Nanobody replacements at the surface of a MafI family immunity protein

A tyrosine on a helix was the most widely contacted residue of this site on the target, a MafI family immunity protein from Campylobacter concisus. The binder was a nanobody (VHH). All structures and binding changes described here were computational predictions, not observations.

Target sequence: MIKKDNNLEFIHSILSKLLNNYEEKFTNLKMSDFIKNEMINMDYGEYGVVLEDLCVQLYEYDIKVSVEDFEMIKEAAKIIGINKDVYDFLRLV

Starting nanobody: QLQLVESGGGLVQAGGSMRLSCAASRNIENFVVGWHRQAPGKQRELVAKISRIGIKYADSVKGRFTISRDNTKNTVYLQMNSLKVEDTAVYYCAALDRYRATFYWGQGTQVTVSS

Numbering runs sequentially along each chain and follows no antibody scheme. At the start, target Tyr59 was surrounded by binder Val32, His36, Lys49, Leu96 and Phe103. Beside it, target Glu60 formed salt bridges with binder Arg52 and Arg98, and target Asp62 paired with binder Lys49. Each design was made from, and compared with, the best one so far, called the parent.

1. Think of V32L as a predicted downgrade to binding. In the binder's CDR1, Val32 had rested against target Tyr59 and Glu60. Leucine is also hydrophobic but branches farther from the backbone, so its shape may have fitted poorly, although no reliable pose was available to show this.

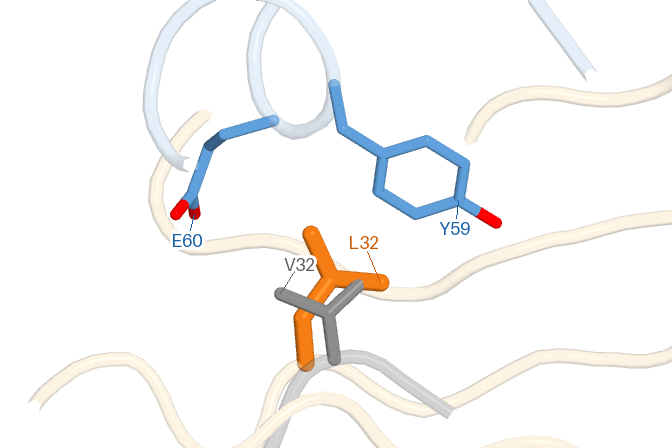
V32L beside target Tyr59 and Glu60, with the old side chain gray, the new one orange and target residues blue. The close-ups each come from a single predicted structure, whose polar contacts are dashed; the text counts only contacts that most of the models share.

2. In the L96Y variant, the modelled interaction with the target was greatly weakened. Binder Leu96, in CDR3, had occupied a hydrophobic patch of target Val56, Tyr59 and Phe89. The new tyrosine could not be placed with confidence, but its large, rigid ring plausibly needed more room than the patch offered.

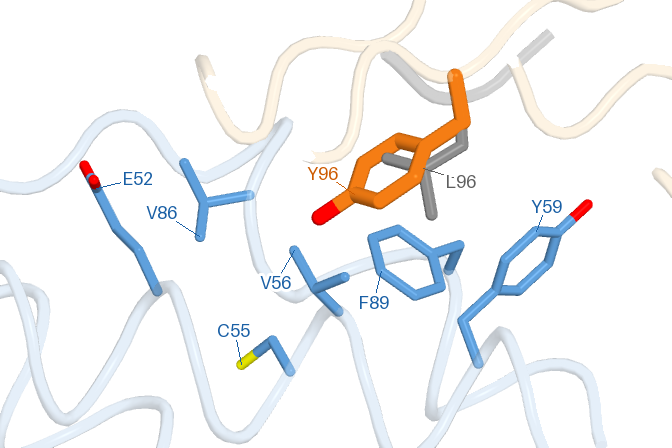
L96Y with target residues including Val56, Tyr59 and Phe89.

3. With I53F, the binder's predicted affinity fell. Its CDR2 residue Ile53 had leaned on target Tyr61. Two aromatic rings can stack, but phenylalanine yielded no dependable pose, so excess bulk was only a possible explanation.

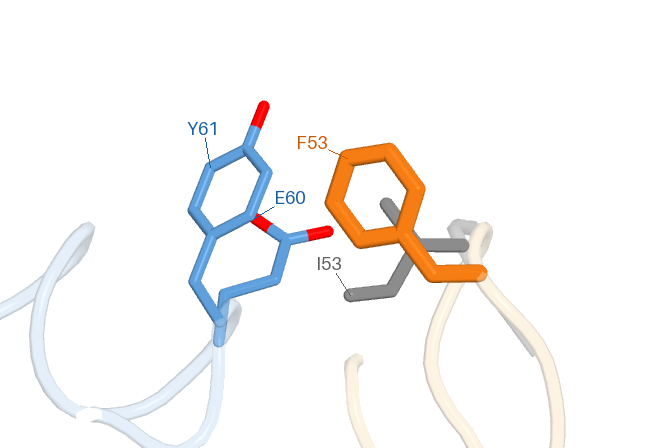
I53F near target Glu60 and Tyr61.

4. The computed effect of I53G on binding was strongly favorable. Where isoleucine had pressed on target Tyr61, glycine only grazed that residue and Glu60. Binder Ser51 gained a hydrogen bond to the backbone of target Glu60, and binder Arg98 shifted its packing from target Val56 to Glu60. That glutamate lost its contact with binder Val32 and its salt bridge with binder Arg52. Removing bulk may have let CDR2 settle against the target backbone. This design became the parent.

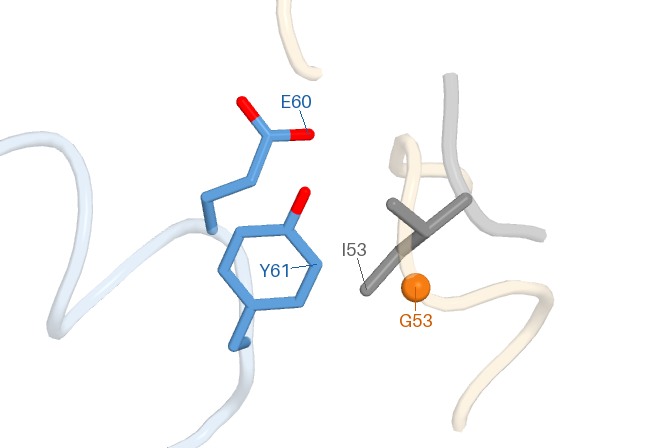
I53G near target Glu60 and Tyr61.

5. Predicted affinity for R52N showed little departure from the parent. At this binder CDR2 position, asparagine, like arginine, made a backbone hydrogen bond with target Glu60 and lay against Glu60 and Tyr61. The positive charge therefore seemed dispensable, but the replacement was not carried forward.

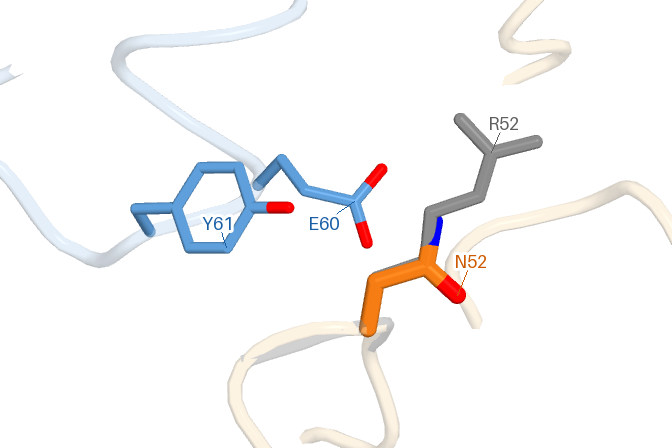
R52N with target Glu60 and Tyr61.

6. R100S amounted to an upgrade in predicted binding. Binder Arg100, in CDR3, had made no lasting target contact, and serine only brushed target Glu52. Binder Arg98 regained its contact with target Val56, while framework His36 lost its hydrogen bond to target Tyr59. These contacts did not clearly explain the gain, which may have come indirectly through the loop. The new parent carried I53G/R100S.

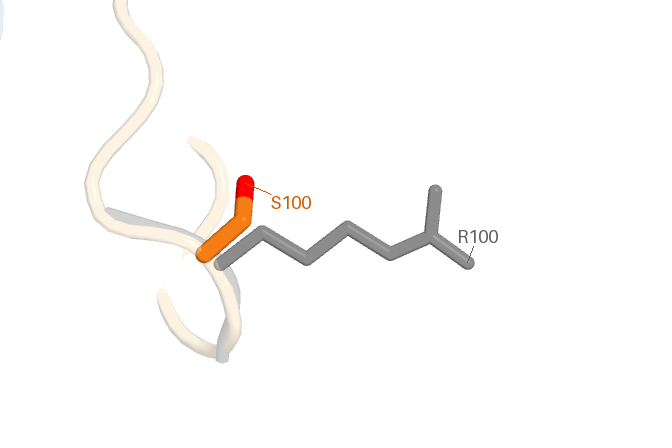
R100S, with no target residue near enough to be drawn.

7. In the V32G variant, the predicted interaction was much weaker. Binder Val32 had packed against target Tyr59, whereas glycine scarcely reached Glu60. Binder Gly53 gained a hydrogen bond between its backbone and that of target Glu60, but binder Phe103 lost contact with target Leu92. The new bond apparently could not repay the lost hydrophobic packing.

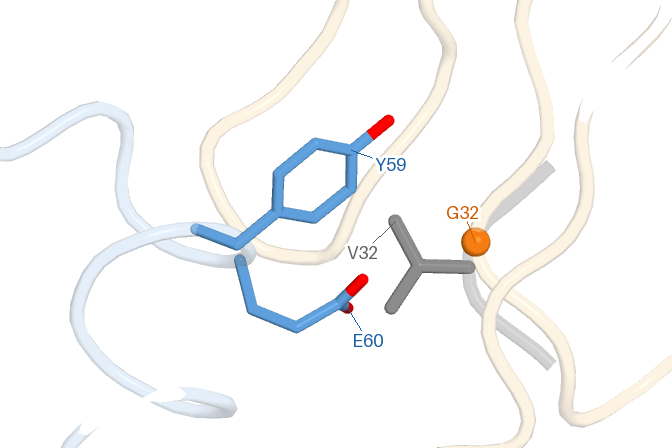
V32G beside target Tyr59 and Glu60.

8. With V32P, computed affinity held about steady. Proline kept valine's contact with target Tyr59 and also touched Glu60. Binder Lys49 added packing against target Asp62, while binder Arg98 stopped packing against target Val56 and Glu60. Proline's compact, nonpolar ring seemed an adequate substitute for valine, and the parent was retained.

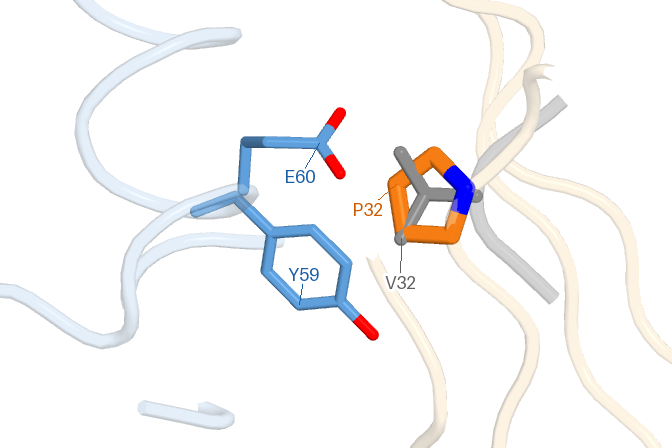
V32P beside target Tyr59 and Glu60.

9. The predicted effect of V32S on binding was strongly unfavorable. Serine exchanged valine's packing against target Tyr59 for a hydrogen bond to Glu60. As in V32G, binder Gly53 gained a backbone bond to target Glu60, and binder Phe103 parted from target Leu92. A small polar group appeared to be a poor trade for nonpolar contact with the ring.

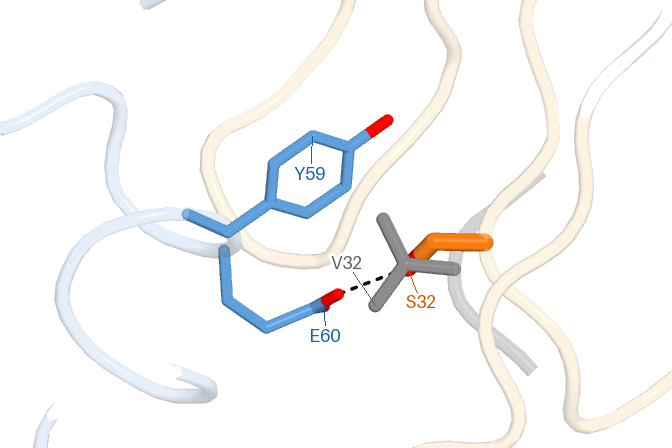
V32S beside target Tyr59 and Glu60.

10. Modelled affinity for V32W showed a steep decline from the parent. Valine had fitted against target Tyr59, but tryptophan gave no trustworthy pose. Its double ring was probably too large for this binder position.

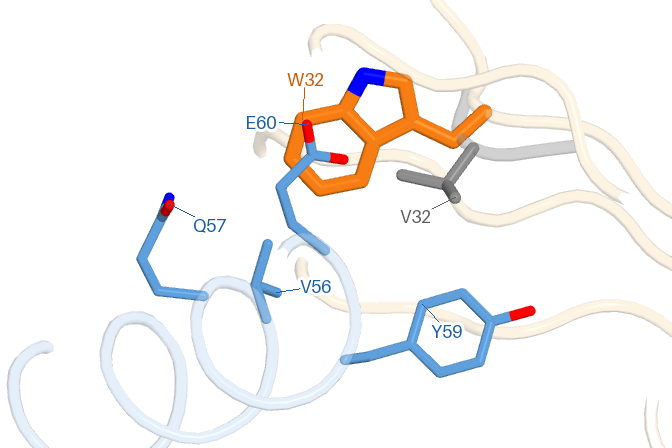
V32W with target Val56, Gln57, Tyr59 and Glu60.

11. Think of G53E as a large downgrade to predicted binding. Glutamate lay against target Tyr61, which glycine had hardly touched. Binder His36 regained its hydrogen bond to target Tyr59 and binder Lys56 formed a salt bridge with target Asp62, but binder Phe103 lost target Leu92. Restored bulk was a likely cause, perhaps compounded by negative charge near an acidic surface.

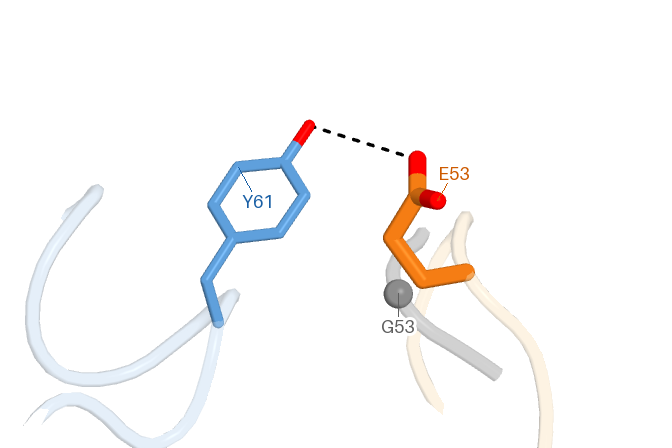
G53E next to target Tyr61.

12. In the V32I variant, the modelled interaction was strengthened. Isoleucine reached both target Tyr59 and Glu60, where the parent's valine had reached only Tyr59. Binder Arg52 recovered its salt bridge with target Glu60 and binder Ala101 gained contact with target Val86, although binder Arg98 no longer packed against that glutamate. Unlike leucine, isoleucine adds a carbon while keeping valine's branch next to the backbone, which may explain their different outcomes. The parent became V32I/I53G/R100S.

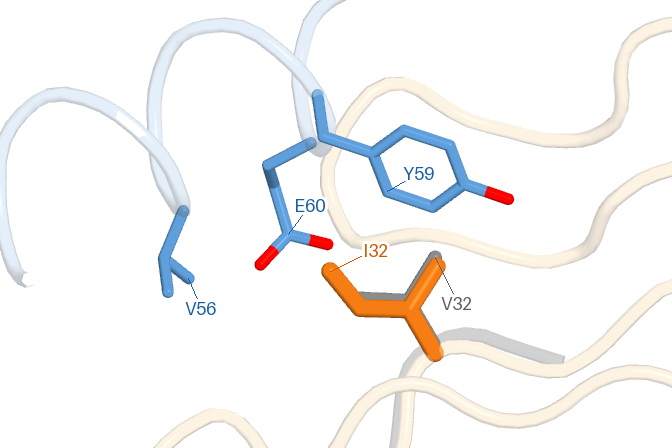
V32I with target Val56, Tyr59 and Glu60.

13. With I32A, predicted affinity fell sharply. Alanine still touched target Tyr59 but no longer reached Glu60. Binder Arg52 lost its salt bridge, binder Ala101 left target Val86, and binder Arg98 moved its packing from target Val56 to Glu60. The backbone bond between binder Gly53 and target Glu60 returned. A lone methyl group seemed too small to fill the space.

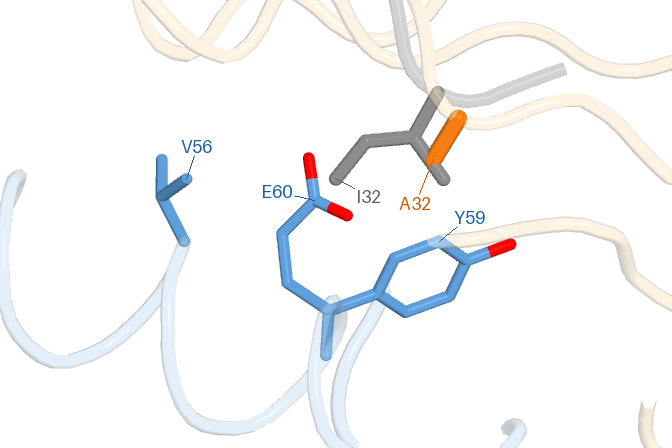
I32A with target Val56, Tyr59 and Glu60.

14. The computed effect of G53A on binding was essentially null. Alanine rested on target Tyr61, which glycine had only skimmed, and other contacts were unchanged. This suggested that binder position 53 needed smallness more than glycine's special flexibility. The parent kept glycine.

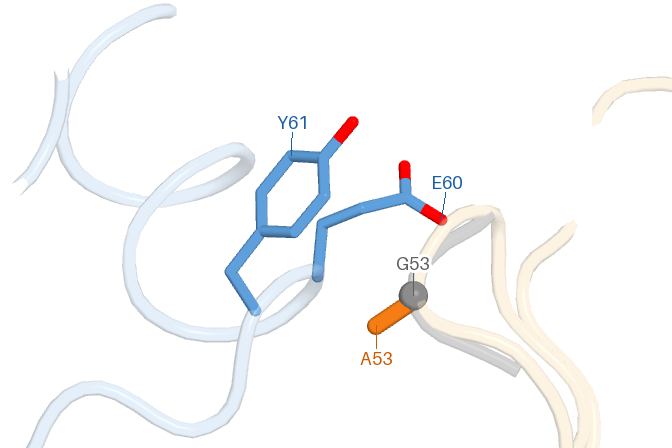
G53A near target Glu60 and Tyr61.

15. Predicted affinity for A101Y dropped far below that of the parent. Binder Ala101, in CDR3, had sat against target Glu52 and Val86. Tyrosine kept the first contact, exchanged the second for target Val56 and formed a hydrogen bond to target Asp53. Binder Arg98 lost its own contact with Val56, so the ring may have crowded its loop neighbor at a cost greater than the bond's benefit.

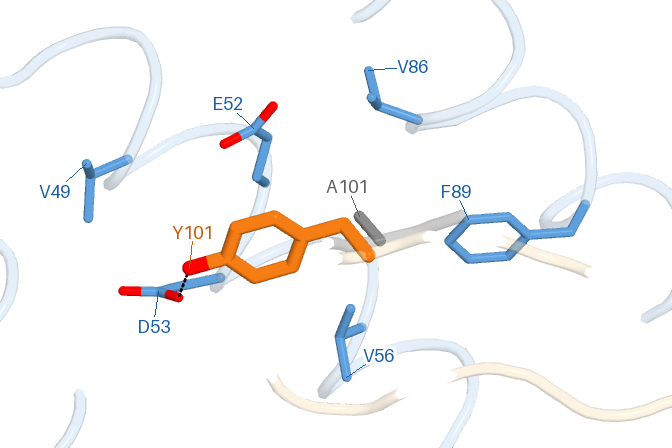
A101Y with target residues including Glu52, Asp53, Val56 and Val86.

16. R52Y amounted to a neutral replacement for predicted binding. Tyrosine preserved the backbone hydrogen bond and packing with target Glu60, while giving up the salt bridge and the contact with target Tyr61. Together with R52N, this implied that the contacts shared by all three residues mattered more than charge. The parent kept arginine.

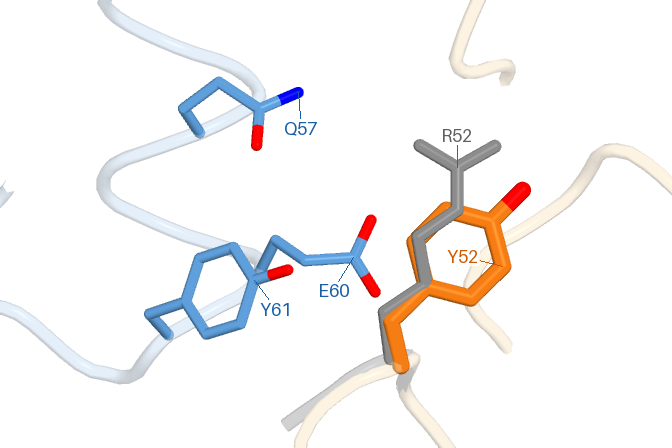
R52Y with target Gln57, Glu60 and Tyr61.

17. In the L96F variant, the computed interaction was greatly weakened. Phenylalanine touched target Val56, Tyr59 and Phe89, just as leucine had. However, binder Arg52 lost its salt bridge, and binder Arg98 and Ala101 lost target Val56 and Val86, respectively. An aromatic ring here may have wedged the surrounding interface apart, which would also fit L96Y.

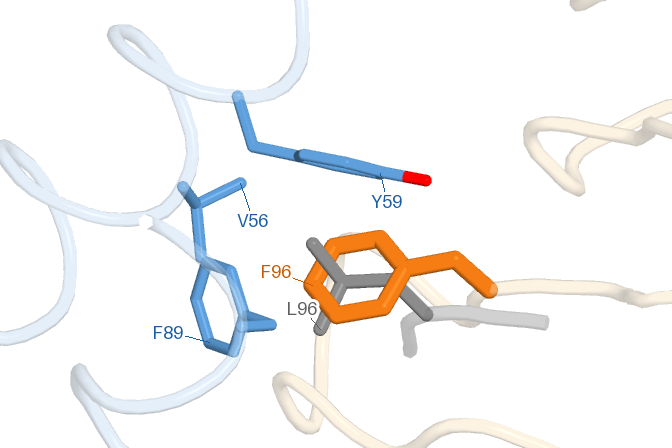
L96F with target Val56, Tyr59 and Phe89.

The best design overall was design 12, V32I/I53G/R100S. Its predicted binding was far better than that of the starting nanobody, and its interface was modelled with confidence.

Final nanobody: QLQLVESGGGLVQAGGSMRLSCAASRNIENFIVGWHRQAPGKQRELVAKISRGGIKYADSVKGRFTISRDNTKNTVYLQMNSLKVEDTAVYYCAALDRYSATFYWGQGTQVTVSS

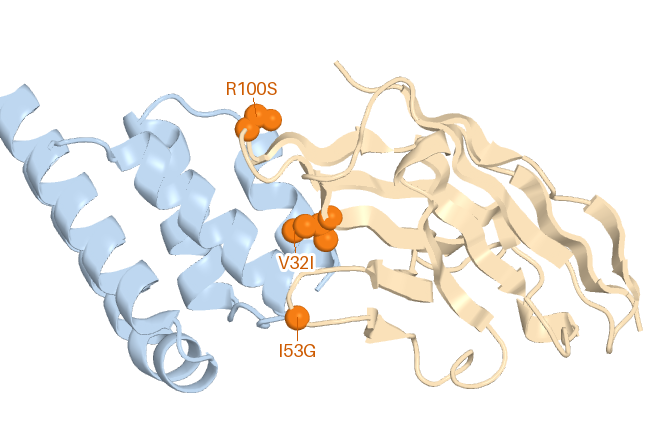
The whole final complex, with the target pale blue, the binder pale orange and the side chains that differ from the start as orange spheres.

The predictions favored a binder that fitted closely around target Tyr59. Binder position 32 did best with a medium-sized nonpolar side chain: isoleucine first, then valine or proline. Position 96 favored leucine over either aromatic tried. Small residues were preferred nearby, with glycine or alanine at 53, serine over arginine at 100 and alanine over tyrosine at 101. Position 52 tolerated varied side chains, all of which kept the backbone hydrogen bond.

Other binder positions carried contacts but were never varied. Phe103 and Trp105 extended the hydrophobic surface to target Leu92, Ser51 bonded to the target backbone, and Lys49, Lys56 and Arg98 supplied positive partners for target Asp62 and Glu60. The predictions disfavored bulk at binder positions 53 and 101, aromatic rings at 96, and tiny, polar or oversized residues at 32, where even leucine fell short. An added hydrogen bond or salt bridge did not appear to rescue a side chain that fitted poorly.